Scientist: The target is protein arginine methyltransferase NDUFAF7 from Mesangiospermae, possibly just one domain of it.

Target sequence: MQAIRKHKFVHILDDPGSADLSAYVDFAAIKHSAMEASDDISVHGPMTQSQLLGSLGINFRVEALMQNCDEKQAESLRTGYWRLVGDGEAPFWEGPDDQTPIGMGSRYLAMAIVNKKQGSPVPF

Starting minibinder: RYVLEVVVEGADGSRVVVLMMAPDEDLESDEDDDVAFPLMLDVLRDAAERWARRASGGGTIRISIRPEDDSDQ

Backbone model:
Amino acid sequence: MQAIRKHKFVHILDDPGSADLSAYVDFAAIKHSAMEASDDISVHGPMTQSQLLGSLGINFRVEALMQNCDEKQAESLRTGYWRLVGDGEAPFWEGPDDQTPIGMGSRYLAMAIVNKKQGSPVPF
Amino acid sequence: RYVLEVVVEGADGSRVVVLMMAPDEDLESDEDDDVAFPLMLDVLRDAAERWARRASGGGTIRISIRPEDDSDQ
Repeated sequence: MQAIRKHKFVHILDDPGSADLSAYVDFAAIKHSAMEASDDISVHGPMTQSQLLGSLGINFRVEALMQNCDEKQAESLRTGYWRLVGDGEAPFWEGPDDQTPIGMGSRYLAMAIVNKKQGSPVPF
Repeated sequence: RYVLEVVVEGADGSRVVVLMMAPDEDLESDEDDDVAFPLMLDVLRDAAERWARRASGGGTIRISIRPEDDSDQ
């Protein structure tokens, strides 16, 4: 299965290794803690993975990559794209039912945390 | 399930941290996706470079995806 890509975990705020964050995700609590830590910290979002990646132009990137793909590569790009930004079962799928791509685009949420009063990063 | 973090740190101490994770604890996947993750990381790296240009003098970019580990008990 999995190609786990890991970089060192780095964060701005405080306790990075909280297992409670992993087992129970509470964006409101993270936001509250960040804003209490300093007046120059701001929190933006949340937005869905689909909203974030869509605003960052993922659909245009996929279209560009498809210019140089054979049919098999294009199918992989389309299913990969759906998994990232779609919601539920892919409506275009014509393959075996047990291989239907499932979109996770509305199941993941993103937030941005910035310091030094620099304002929200686009597209937050 | 995964946790994605993008950290942009400027030489002036400015930081942009983007966290992306699923709040739903029932979401699990052991799905192998050697197309989706590279695509997402490529898009996020482009965005992180733009965020880094806001920090005068450039900055460092770190992007990590880690599986959410329920077995630390």

Colleague: All structures and binding outcomes here come from computation, and none is a measurement.

Scientist: The first round makes E25K and V35L in the binder. Glu25 has no steady contact, while Val35 rests against target Ser76 and Leu77. What happens?

Colleague: The pair is predicted to be strongly deleterious. The binder shifts, and neither new residue keeps hold of the target. Either leucine's bulk or the charge reversal could be responsible.

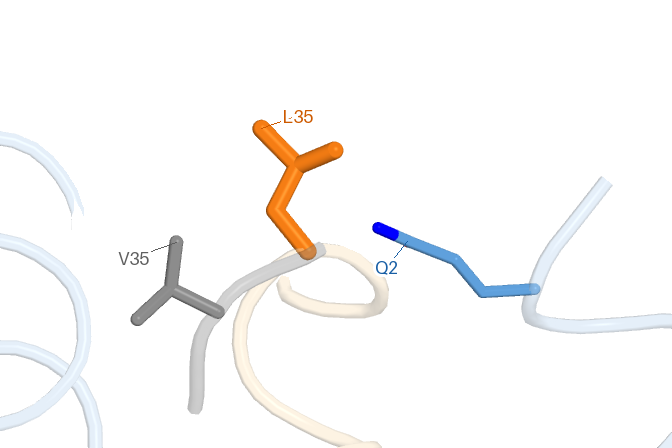
V35L near target Gln2, with the old binder laid onto the new pose; old side chains are gray, new ones orange and target residues blue. Dashes in these pictures mark polar contacts in a single prediction; some don't hold up in repeat predictions, and the text doesn't count them.

Scientist: What about L19I with R54E? Leu19 pairs backbones with target Met111, and Arg54 hydrogen-bonds to target Gln118 and Gly119.

Colleague: That is predicted to be neutral, so the start remains the incumbent. Ile19 preserves the pairing, as suits a strand-friendly residue. Glu54 loses the arginine's bonds, suggesting they are dispensable.

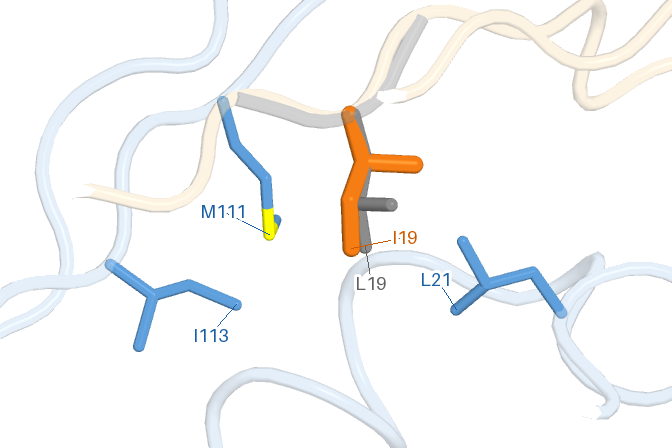
L19I beside target Leu21, Met111 and Ile113.

Scientist: And R1D with L27Y? Arg1 grazes target Ser22 and Tyr108, and Leu27 lies against target Met104, Arg107 and Tyr108.

Colleague: The predicted effect is negative. Asp1 hydrogen-bonds to target Tyr108, but Tyr27 loses that neighbor. Binder Val16 replaces Arg15 in pairing with target Asn115, so the strand seems to slip.

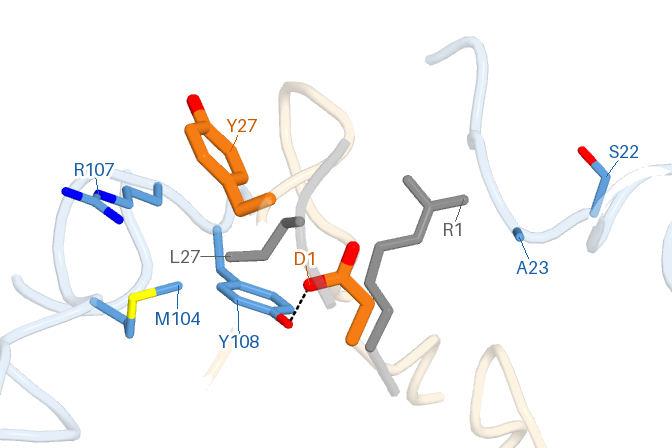
L27Y and R1D with target Ser22, Met104, Arg107 and Tyr108.

Scientist: Next come L19V and M21P. Leu19 pairs with target Met111, while Met21 pairs with target Leu109 and touches Val25 and Phe27.

Colleague: The calculation strongly disfavors them. Val19 stays paired, but Pro21 only contacts target Tyr108, and binder Tyr2 loses its grip. Proline has no backbone NH to donate, which probably breaks the strand pairing.

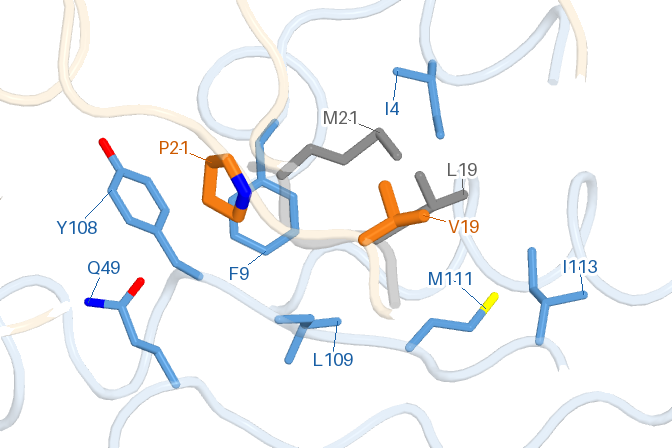
M21P and L19V with target Tyr108, Leu109 and Met111.

Scientist: How do D12F, E25Q, A36V and D46L fare? Asp12 brushes target Lys116 and Glu25 is free. Ala36 sits against target Gly80 and Leu84, and Asp46 forms a salt bridge with target Arg61.

Colleague: This variant is far less likely to bind, by the model. Val36 adds contact with target Arg83, but Phe12, Gln25 and Leu46 find no partner. The lost bridge may matter, as may crowding where alanine fitted against glycine.

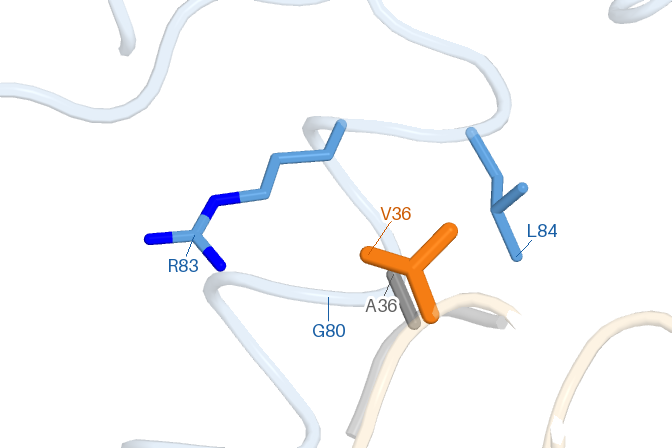
A36V against target Gly80, Arg83 and Leu84.

Scientist: Are M21L and D33E tolerated? Met21 pairs with target Leu109 and reaches Val25 and Phe27, and Asp33 bridges to target Arg83.

Colleague: They are computed to be very unfavorable. Leu21 loses those partners for target Gln49 and Ala110, and Glu33 drops the bridge despite keeping its charge. Side-chain shape and length may matter at these sites.

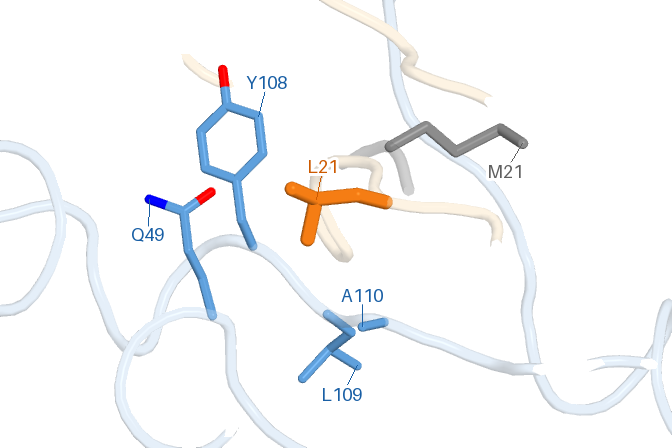
M21L near target Gln49, Leu109 and Ala110, with the old binder laid onto the new pose.

Scientist: Then S14K and S64A? Ser14 skims target Asn115, Lys116 and Gln118, and Ser64 has no steady contact.

Colleague: The calculation disfavors these. Neither new residue engages, and binder Gly13 and Arg15 lose backbone bonds to target Asn115. Perhaps lysine is repelled by target Lys116.

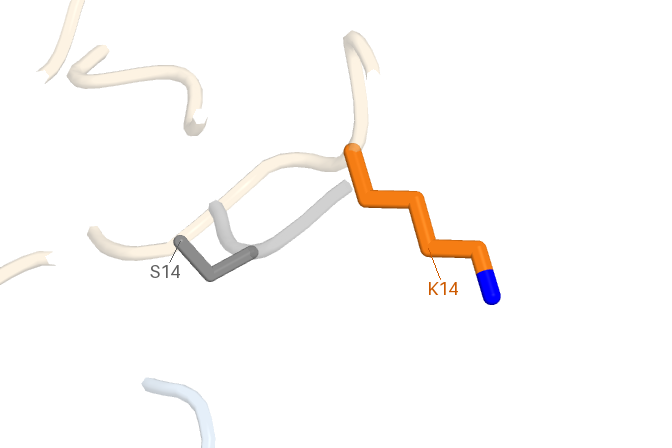
S14K, with the old binder laid onto the new pose and no target residue near enough to draw.

Scientist: Consider V7F, R15N, A22F and D42W. Val7 has no target partner, and Arg15's backbone bonds to target Asn115 and Gln118. Ala22 touches target Tyr108, and Asp42 bridges to target Arg61.

Colleague: The predicted effect is strongly negative. Phe7 and Asn15 make no lasting contact, and Phe22 hardly reaches target Tyr108. Trp42 lies against target Arg61 and Leu65 but cannot form a salt bridge. The added aromatic bulk may force the accompanying shift in pose.

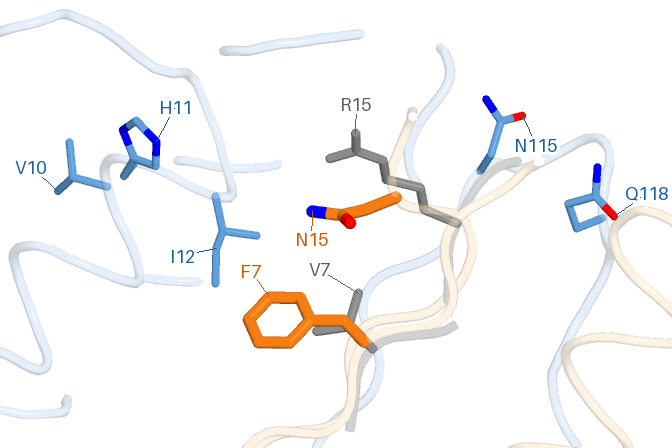
R15N and V7F with target His11, Ile12, Asn115 and Gln118.

Scientist: What do L41V and W51F do? Leu41 has no target partner. Trp51 rests on target Pro121 and hydrogen-bonds to the Val122 backbone.

Colleague: They are predicted to be highly deleterious. Phe51 touches target Val122 but lacks the indole NH for that bond, a plausible cause. Val41 still contacts nothing on the target, though it could weaken the binder's helix.

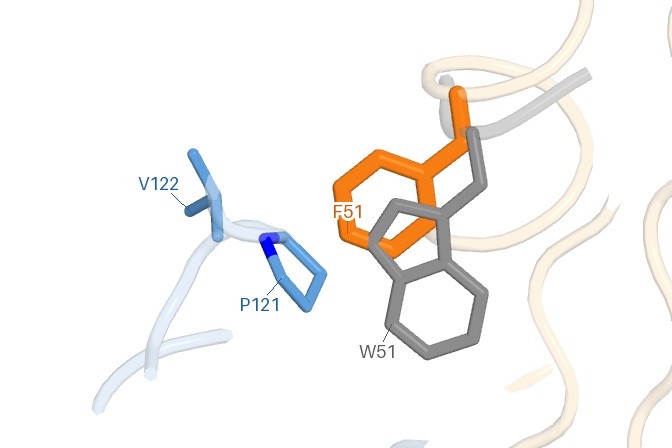
W51F beside target Pro121 and Val122.

Scientist: Now take P23A, L27V, E31P and D32L. Pro23 lightly contacts target Val25, Phe27, Arg107 and Leu109. Leu27 meets target Met104, Arg107 and Tyr108, while Glu31 and Asp32 are free.

Colleague: Binding becomes less likely, by the model. Ala23 and Pro31 both reach target Tyr108, Val27 keeps leucine's partners, and Leu32 stays free. The strand again slips at target Asn115, which may outweigh the new loop contacts.

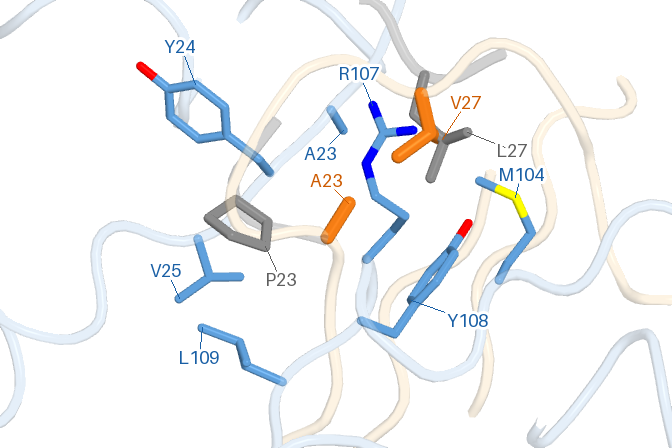
L27V and P23A with target Met104, Arg107, Tyr108 and Leu109.

Scientist: And D32L with A47Q? Asp32 has no steady partner, and Ala47 touches target Leu56.

Colleague: This pair is predicted to be beneficial and becomes the incumbent. Leu32 grazes target Leu84 and Met104, Gln47 keeps the Leu56 contact, and the pose adjusts. Removing a charge near hydrophobic residues may help, but D32L also appeared in the disfavored previous round, so neither mutation earns sole credit.

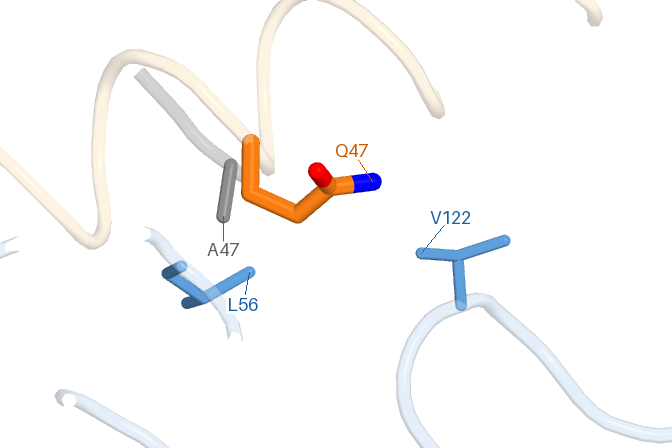
A47Q with target Leu56 and Val122.

Scientist: On that design, what about R1W, E5I, V35L and D46E? Arg1 brushes target Tyr108, and Glu5 target Phe9 and Ile12. Val35 meets target Ser76 and Leu77, and Asp46 bridges to target Arg61.

Colleague: The set is computed to be unfavorable. Trp1, Leu35 and Glu46 retain their predecessors' contacts, so leucine can fit at 35, while Ile5 disengages. Some backbone bonds to target Asn115 and Gln118 vanish, but the local contacts don't explain why.

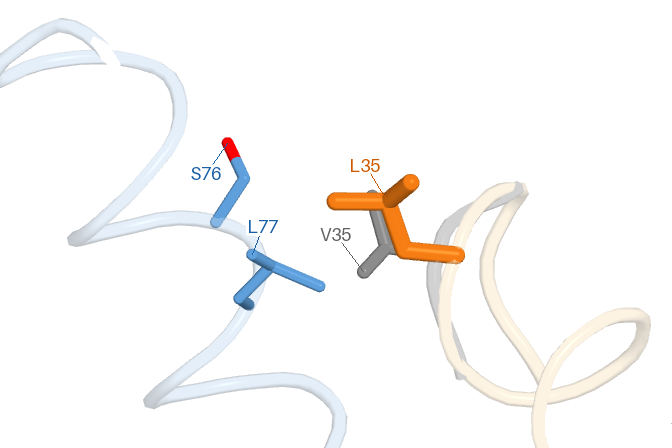
V35L against target Ser76 and Leu77.

Scientist: How about E28W, E31W, L44P and R62N? Glu28 bridges to target Arg107, and Glu31 skims target Arg83 and Met104. Leu44 touches target Leu53, and Arg62 is free.

Colleague: They are heavily disfavored by the calculation, which cannot place the binder with any confidence. New contacts therefore can't be read, but proline within the helix is a likely disruptor.

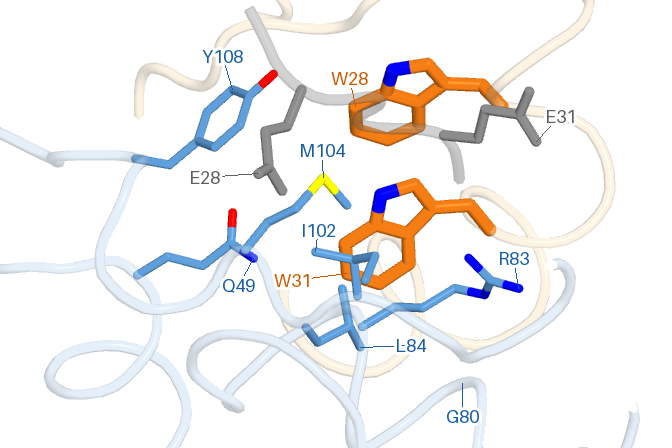
E31W and E28W near target Arg83, Met104 and Tyr108, with the variant laid onto the earlier design's pose.

Scientist: Next are E25P and S29D. Glu25 has no partner, and Ser29 just reaches target Met104.

Colleague: Their predicted effect is negative. Pro25 meets target Tyr24, and Asp29 brushes target Gln2 and Met104. The pairing at target Asn115 rearranges again, perhaps because reshaping the loop displaces the strand.

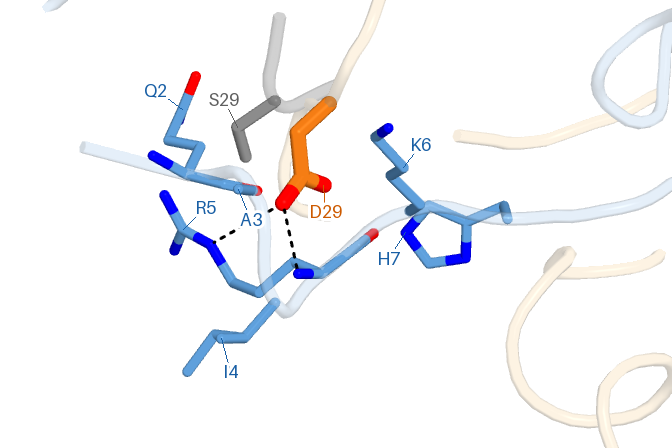
S29D near target Gln2, Ala3 and Ile4, with the old binder laid onto the new pose.

Scientist: What follows from Y2L and R15I? Tyr2 hydrogen-bonds to target Gln49 and Tyr108 and lies against Met104 and Tyr108. Arg15's backbone bonds to target Asn115 and Gln118.

Colleague: The model makes binding much less likely. Leu2, with neither ring nor hydroxyl, loses those contacts, and Ile15 only grazes target Ile113 and Val114. Anchors at both ends of the sheet appear to give way.

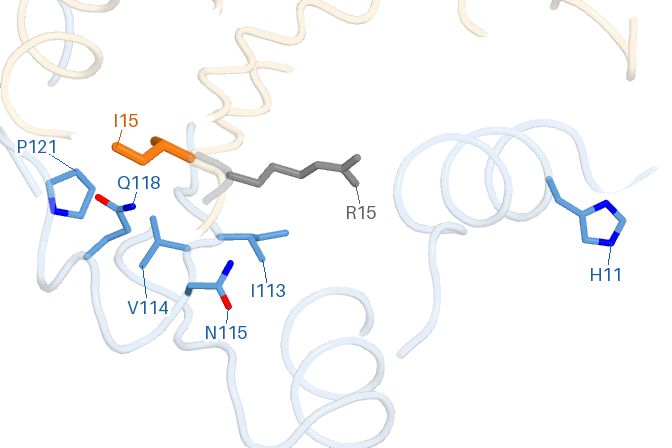
R15I with target Ile113, Val114, Asn115 and Gln118.

Scientist: And R15F, V17A, V43L and E68D? Arg15 bonds to target Asn115 and Gln118, and Val17 pairs with target Ile113. Val43 touches target Leu56 and Ile58, and Glu68 is free.

Colleague: These are predicted to be deleterious. Phe15 keeps a backbone bond to target Asn115, Ala17 touches target Val114, Leu43 adds target Arg61, and Asp68 stays free. Binder Val18 takes over the pairing with target Ile113, suggesting a strand out of register.

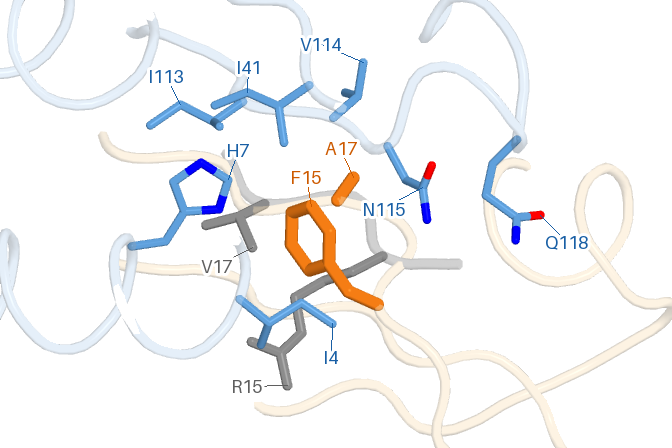
R15F and V17A with target Ile113, Val114 and Asn115.

Scientist: Take L19I, P23A, E25P and D42E. Leu19 touches target Phe9 and pairs with Met111, and Pro23 skims target Val25, Arg107 and Leu109. Glu25 is free, and Asp42 bridges to target Arg61.

Colleague: The calculation favors this combination, making it the incumbent. Ile19 stays paired and reaches target Ile30, Pro25 meets target Ala23, and Glu42 keeps the bridge. Binder Ala23 touches target Leu109 and pairs backbones with Arg107, possibly using the NH that proline lacked. P23A and E25P each appeared in disfavored sets, so context seems to matter.

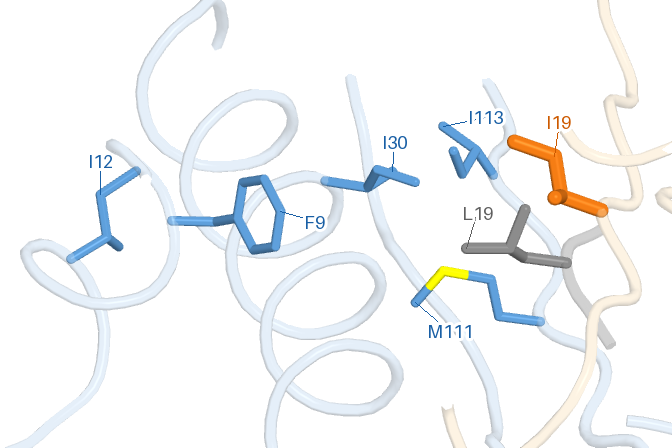
L19I with target Phe9, Ile30, Met111 and Ile113.

Scientist: What about I19F, M20L, D33Q and V43I? Ile19 meets target Ile30 and Met111, and Met20 contacts target Gln49 and Tyr108 through Ala110. Asp33 bridges to target Arg83, and Val43 touches target Leu56 and Ile58.

Colleague: The result is computed to be strongly unfavorable. Phe19 stays paired and reaches target Ile12, Leu21 and Ile113, and Ile43 adds target Arg61. Leu20 gains target Leu52 but loses Tyr108 and Leu109, and uncharged Gln33 loses the bridge. Those losses probably outweigh the gains.

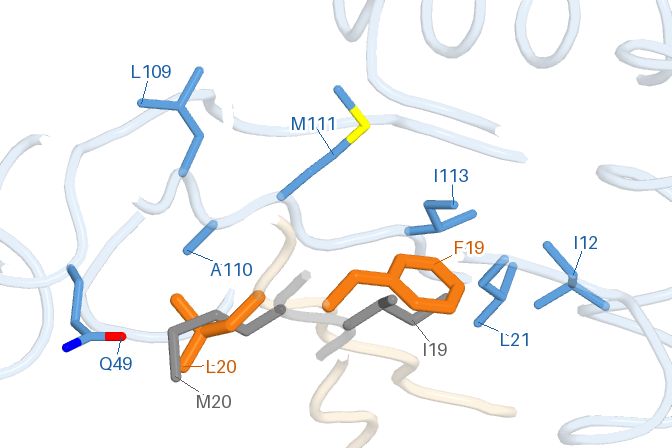
I19F and M20L with target Ile12, Leu21, Gln49 and Met111.

Scientist: Which design comes out best?

Colleague: The one carrying L19I, P23A, E25P, D32L, D42E and A47Q. It is more likely to bind than the start, by the model, and its predicted interface is confident.

Final sequence: RYVLEVVVEGADGSRVVVIMMAADPDLESDELDDVAFPLMLEVLRDQAERWARRASGGGTIRISIRPEDDSDQ

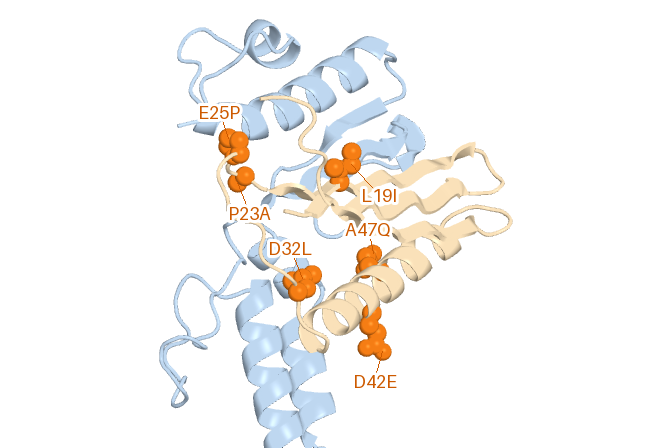
The final complex, with the target pale blue, the binder pale orange and side chains that differ from the start as orange spheres.

Scientist: So what does this target want?

Colleague: The predictions favor a binder strand paired in register along target Arg107 to Asn115. In the binder, that means beta-branched residues at 17 and 19, flexible methionines at 20 and 21, and alanine at 23, with Tyr2 and Arg15 holding the ends.

They also favor a helix whose hydrophobic Val35, Leu39, Met40, Val43 and Leu44 cover the patch around target Leu53, Leu56, Leu77 and Leu84, with small Ala36 against target Gly80. Binder Trp51 supplies a hydrogen bond to target Val122. Aspartate at binder position 33 suits target Arg83, and either acid at 42 suits target Arg61.

They disfavor proline within the paired strand or helix, loss of those salt bridges, and added contacts that come with a slipped strand. Because every round combines mutations, each single-position preference remains an inference.